# Side-chain swaps in a minibinder against an Anaerovirgula regulatory protein

The target is the C-terminal region of a transcriptional regulatory protein from Anaerovirgula multivorans. Its binding site is largely helical, bordered by loops and strands.

Target sequence: MKDTASKEIFEQGYFILDTSQAILKVNGEEVECTAKELELLEFFCSNPNKVFTAAHIYDSVWGLPGYGGDKTVTIHISKLRKKLLDDIKPYKVIINLRGIGYKFIPPRS

The 70-residue binder faces this site mainly with helices 2 and 4.

Starting binder: GEELADRLYDLYKRLANDQDAVEDFVQIIRDAVERGNEAVIRLFRRLLREARDRDVRRFLAEIDRHFINQ

All structures and binding outcomes here come from computation, not measurement. Each mutant is compared with the parent sequence, meaning the best design so far.

## Glutamate 23 to isoleucine

Binder Glu23, on helix 2, forms a salt bridge with target Arg81, hydrogen-bonds to target Tyr102 and rests against target Thr74.

The swap is a large predicted setback and is dropped. No reliable bound structure emerges, probably because isoleucine offers neither the charge nor the hydrogen bond.

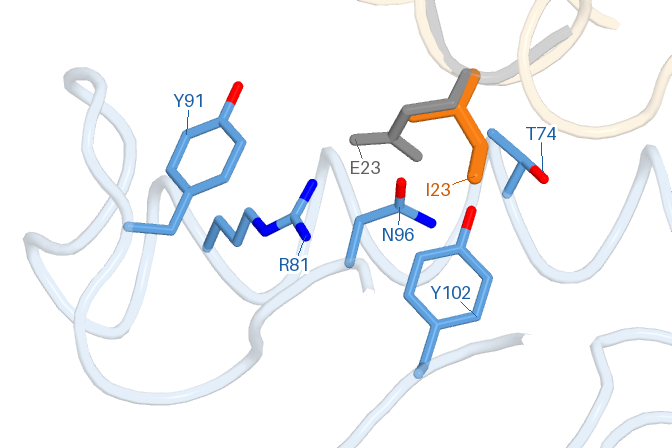
Glutamate 23 to isoleucine, overlaid on the parent's pose near target Arg81 and Tyr102, with the old side chain gray, the new orange and target residues blue. Throughout, dashed lines are the polar contacts of just the one model drawn; only those that persist from model to model count as bonds in the text.

## Valine 22 to alanine, arginine 52 to proline

Binder Val22, on helix 2, nestles against target Lys71 and Thr74. Binder Arg52, in a loop, makes no lasting contact.

This mutant is expected to bind more loosely, so the parent stays. Ala22 only grazes target Thr74, which binder Val26 also stops touching. Poorer packing may be responsible, though proline could also strain the loop.

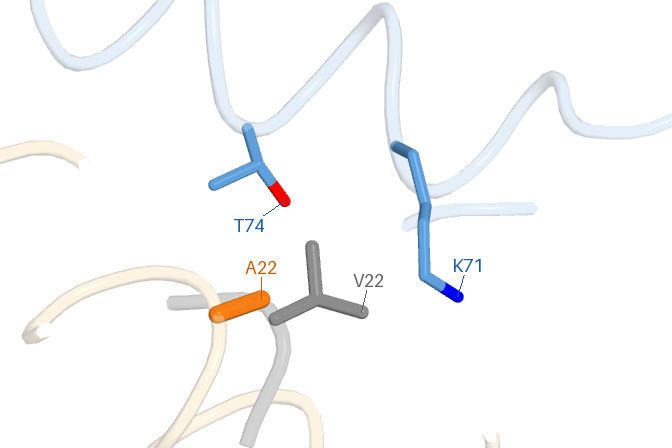
Valine 22 to alanine, beside target Lys71 and Thr74.

## Glutamine 27 to tyrosine, arginine 30 to glutamine

On helix 2, binder Gln27 hydrogen-bonds to target Tyr91. Binder Arg30 hydrogen-bonds to target Ser78 but lies against the similarly charged target Lys82.

The change is predicted to help binding and becomes the parent. Tyr27 lies against target Lys89 and Tyr91, while the neutral Gln30 keeps a hydrogen bond to target Ser78. Added packing, reduced repulsion or both could explain the gain.

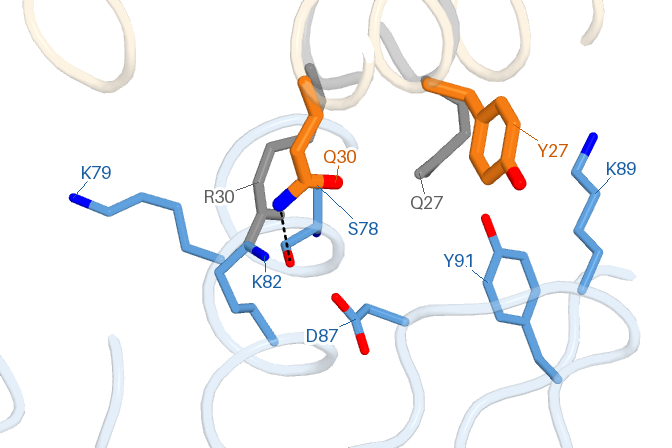
Glutamine 27 to tyrosine and arginine 30 to glutamine, near target Ser78, Lys82, Lys89 and Tyr91.

## Phenylalanine 59 to isoleucine, phenylalanine 67 to leucine

Both binder rings sit on helix 4 and cover target Ile75. Phe59 also touches target Lys71, and Phe67 target Lys79.

The modelled result is a large setback, and the pair is discarded. The mutant has no dependable pose. Smaller side chains may leave target Ile75 poorly covered, but neither swap can be blamed individually.

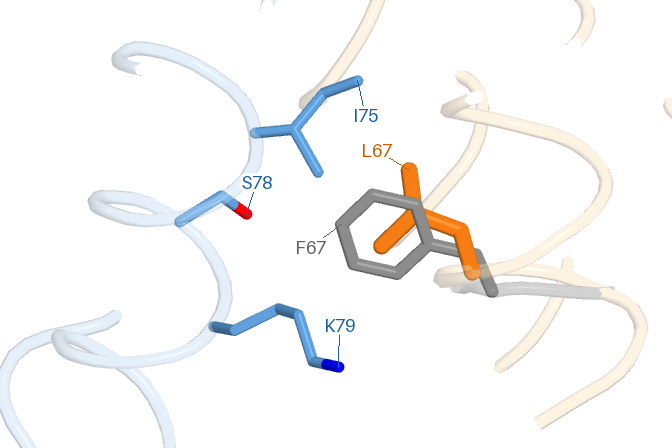
Phenylalanine 67 to leucine, overlaid on the parent's pose near target Ile75 and Lys79.

## Tyrosine 27 to aspartate, glutamate 34 to tyrosine

Binder Tyr27 leans on target Lys89 and Tyr91. Further along helix 2, Glu34 pairs with target Lys82, close to the negative target Asp87.

Binding is predicted to be much looser, and the parent stands. Asp27 scarcely reaches target Tyr91, and Tyr34 finds no stable partner. Losing ring packing and a salt bridge together is the likely cost.

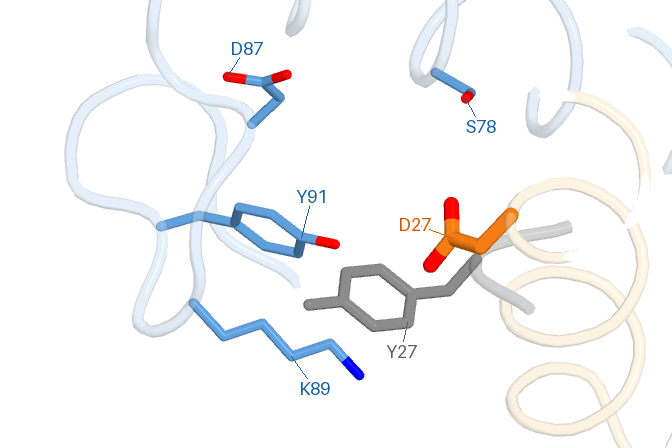
Tyrosine 27 to aspartate, near target Lys89 and Tyr91.

## Aspartate 20 to glutamate, valine 22 to threonine

Binder Asp20, on helix 2, touches target Arg98 and hydrogen-bonds to the backbone of target Gly99. Binder Val22 contacts target Lys71 and Thr74.

These swaps are predicted to hurt binding badly and are not kept. Glu20 loses the backbone bond, and Thr22 retains only target Thr74. The extra length at 20 or the added polarity at 22 may spoil the fit.

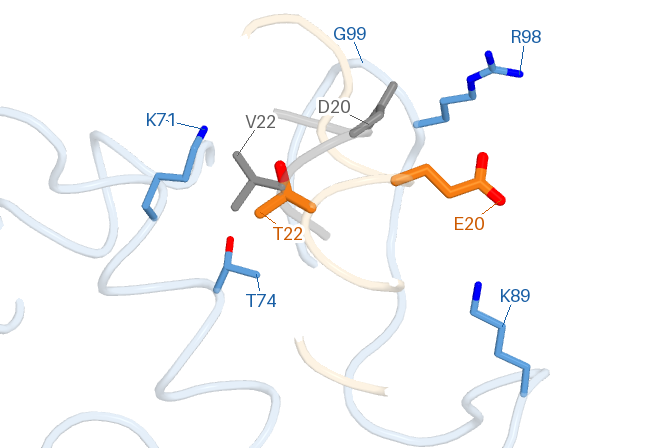
Aspartate 20 to glutamate and valine 22 to threonine, near target Lys71, Thr74, Arg98 and Gly99.

## Histidine 66 to glutamate

Binder His66, on helix 4, touches target Ile75 and Lys79, hydrogen-bonding to the latter.

The swap is a predicted improvement and joins the parent. Glu66 still touches target Ile75 and now forms a salt bridge with target Lys79. A negative charge probably suits the lysine better than a largely neutral histidine does.

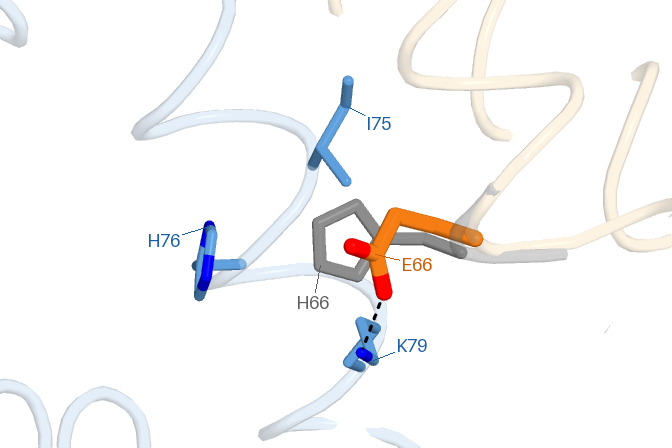
Histidine 66 to glutamate, beside target Ile75 and Lys79.

## Glutamine 19 to tryptophan

Binder Gln19, on helix 2, touches target Ala54 and hydrogen-bonds to target Thr74 and the backbone of target Asp70.

The mutant is expected to bind far more loosely and is set aside. Trp19 keeps the bond to target Thr74 and reaches target Arg98, Gly101 and Tyr102, but leaves target Asp70. The bulky ring may fit poorly despite touching more surface.

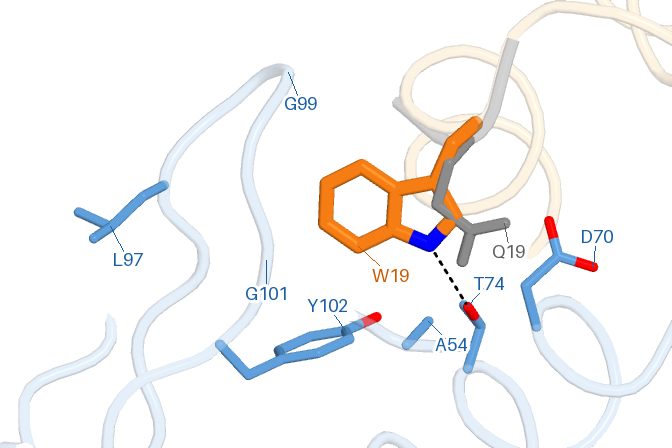
Glutamine 19 to tryptophan, among target Ala54, Asp70, Thr74 and Tyr102.

## Alanine 16 to lysine, aspartate 31 to arginine

Binder Ala16, in a loop, just brushes target Lys71. Binder Asp31, on helix 2, has no consistent partner.

The change helps predicted binding, and both swaps carry forward. Lys16 remains marginal, while Arg31 touches target Ile88 and engages target Asp87 through a salt bridge and a backbone hydrogen bond. The contacts point to Arg31, although it is not tested alone.

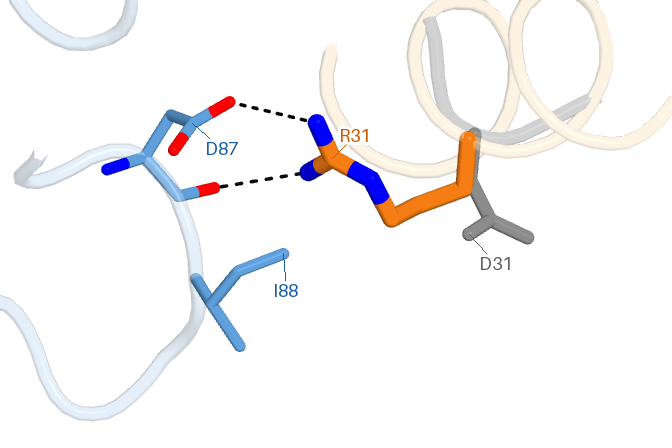
Aspartate 31 to arginine, beside target Asp87 and Ile88.

## Phenylalanine 67 to glutamate

Binder Phe67 lies over target Ile75 and Lys79.

This is a computed setback, so phenylalanine stays. Glu67 trades that packing for a hydrogen bond to target Ser78 and a salt bridge with target Lys82, while binder Gln30 and Glu34 lose those same partners. The swap seems to sacrifice hydrophobic cover merely to compete with existing contacts.

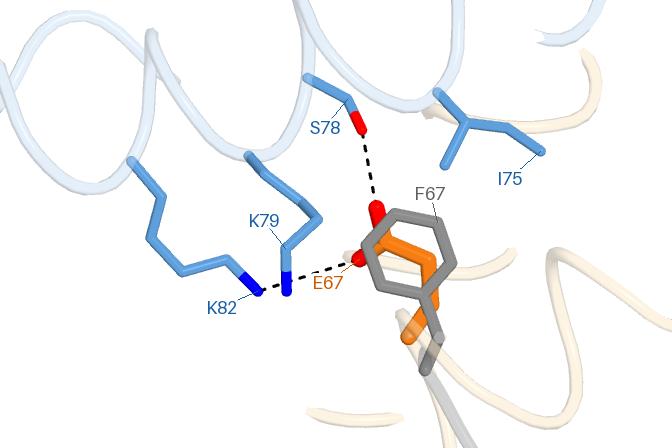
Phenylalanine 67 to glutamate, near target Ile75, Ser78, Lys79 and Lys82.

## Glutamate 23 to tyrosine, arginine 35 to valine

Binder Glu23 pairs with target Arg81, hydrogen-bonds to target Tyr102 and touches target Asn96. Binder Arg35, also on helix 2, stays clear of the target.

Modelled binding is much looser, and the parent is retained. Tyr23 meets target Lys89, Tyr91 and Asn96, while Val35 makes no regular contact. The missing salt bridge is the likeliest cause, though binder Arg31 also loses contacts.

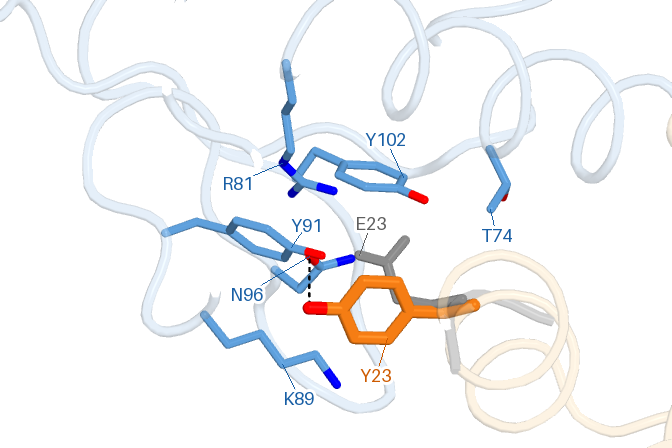
Glutamate 23 to tyrosine, near target Arg81, Tyr91, Asn96 and Tyr102.

## Aspartate 55 to glutamate, phenylalanine 67 to leucine

Binder Asp55, on helix 4, pairs with target Lys71 and hydrogen-bonds to the backbone of target Gly68. Binder Phe67 covers target Ile75 and Lys79.

The change is predicted to help binding and gives the next parent. Glu55 keeps the salt bridge, packs along target Tyr67, Gly68 and Lys71, and hydrogen-bonds to that tyrosine. Its longer reach may outweigh its closeness to the negative target Asp70 and hydrogen bonds lost on binder helix 2.

Leu67 preserves the ring's contacts. Its tolerance here casts suspicion on isoleucine 59 in the earlier pairing.

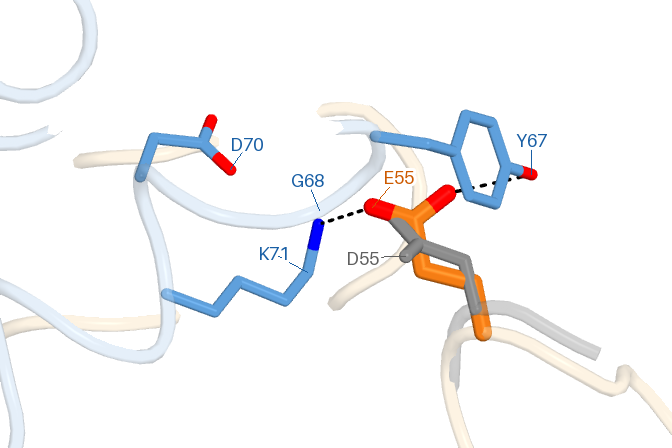
Aspartate 55 to glutamate, beside target Tyr67, Gly68, Asp70 and Lys71.

## Leucine 15 to phenylalanine, glutamine 19 to asparagine

Binder Leu15, on helix 1, skims target Lys71. Binder Gln19 rests on target Asp70 and hydrogen-bonds to target Thr74.

The pair is a predicted setback and is left behind. Phe15 stays peripheral, while Asn19 hydrogen-bonds to target Asp70 and loses target Thr74. Asparagine may be too short to span both, though Phe15 could contribute to the loss.

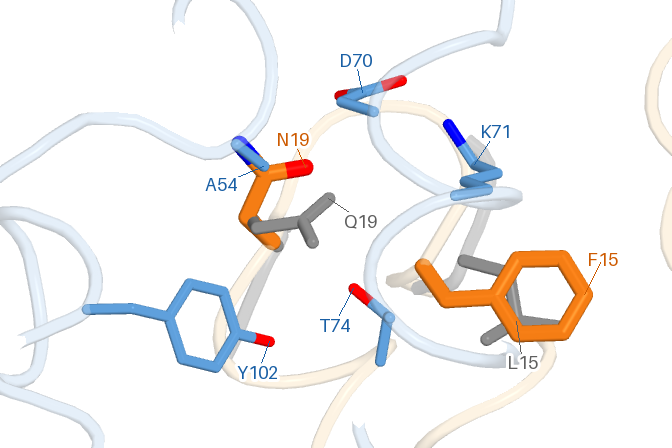
Leucine 15 to phenylalanine and glutamine 19 to asparagine, near target Asp70, Lys71 and Thr74.

## Valine 22 to aspartate, aspartate 24 to glutamine

Binder Val22 sits against target Lys71 and Thr74. Binder Asp24, also on helix 2, forms salt bridges with target Lys89 and Arg98.

The mutant is expected to bind more loosely and is not adopted. Asp22 pairs with target Lys71, but nears the negative target Asp70, and binder Glu55 loses its own bridge to that lysine. Neutral Gln24 gives up its salt bridges. Either swap could account for the decline.

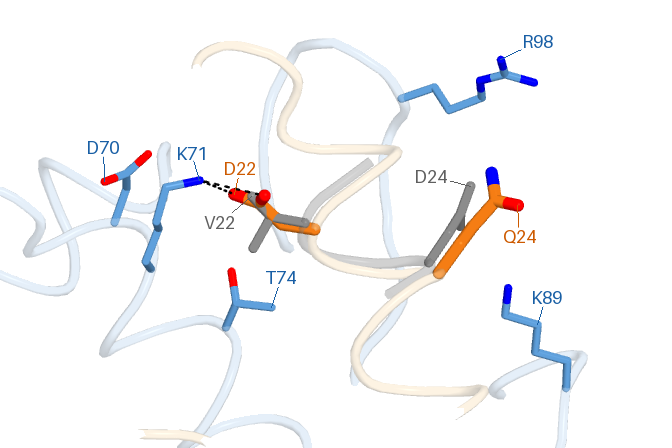
Valine 22 to aspartate and aspartate 24 to glutamine, near target Asp70, Lys71, Lys89 and Arg98.

## Glutamate 23 to arginine, leucine 67 to valine

Binder Glu23 engages target Arg81, Asn96 and Tyr102, and binder Leu67 covers target Ile75 and Lys79.

The change severely hurts predicted binding and is rejected. No trustworthy complex results. Arg23 would probably repel target Arg81, and the shorter valine may also weaken packing.

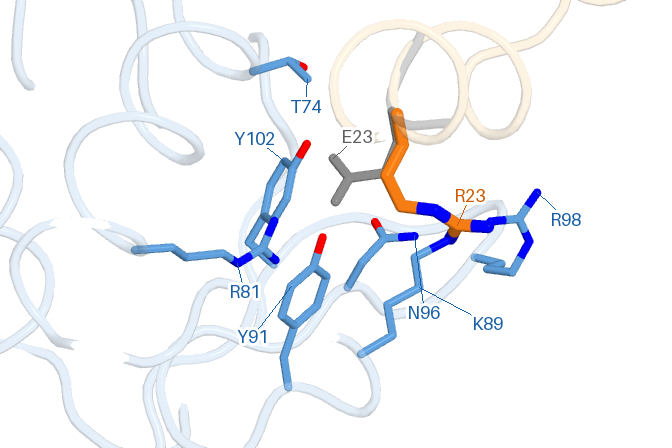
Glutamate 23 to arginine, overlaid on the parent's pose near target Arg81, Asn96 and Tyr102.

## Aspartate 20 to tryptophan

Binder Asp20 lies against target Arg98 and hydrogen-bonds to the backbone of target Gly99.

The swap is a large modelled setback, leaving the parent unchanged. Trp20 spreads over target Asn96, Leu97 and Arg98 but, like glutamate before it, loses the backbone bond. This loop appears to prefer a short hydrogen-bond acceptor.

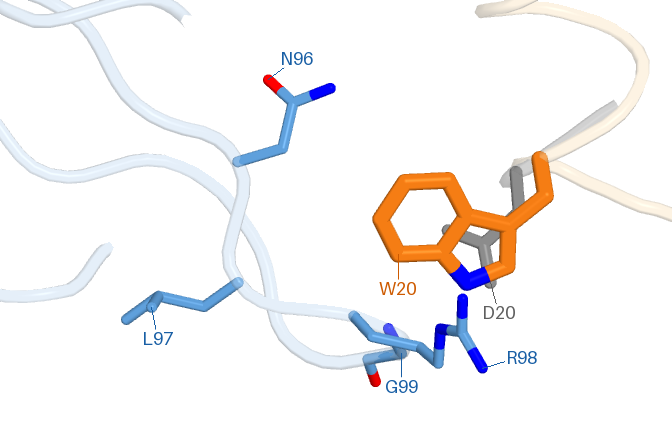
Aspartate 20 to tryptophan, beside target Asn96, Leu97, Arg98 and Gly99.

## What this target wants from a binder

The best design carries Lys16, Tyr27, Gln30, Arg31, Glu55, Glu66 and Leu67. It is predicted to bind far better than the start, with a confidently modelled interface.

Final binder: GEELADRLYDLYKRLKNDQDAVEDFVYIIQRAVERGNEAVIRLFRRLLREARDREVRRFLAEIDRELINQ

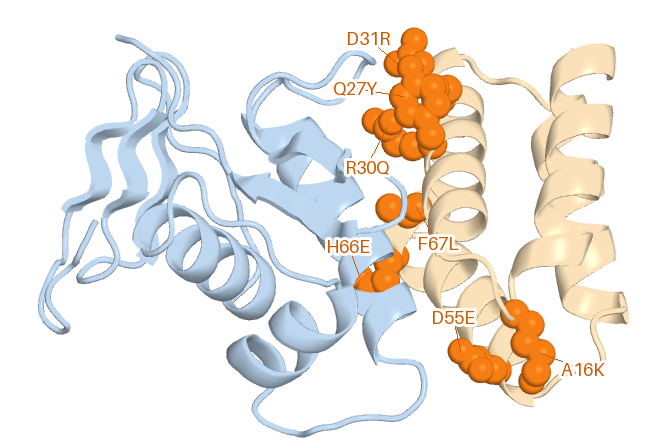
The final complex, with the target pale blue, the binder pale orange and side chains that differ from the start as orange spheres.

On helix 2, the predictions favor Glu23 facing target Arg81 and Tyr102, a short Asp20 at target Gly99, and Gln19 spanning target Asp70 and Thr74. Paired swaps give less certain support to a small hydrophobic Val22, acidic Asp24 and Glu34, aromatic Tyr27, neutral Gln30 and long, basic Arg31.

On helix 4, they favor hydrophobic cover for target Ile75 from Phe59 and from leucine or phenylalanine at 67. Around this patch, Glu55 and Glu66 pair with target Lys71 and Lys79.

The predictions argue against removing the negative charge at binder position 23, placing tryptophan at 19 or 20, and adding acids that compete for a target lysine the binder already engages.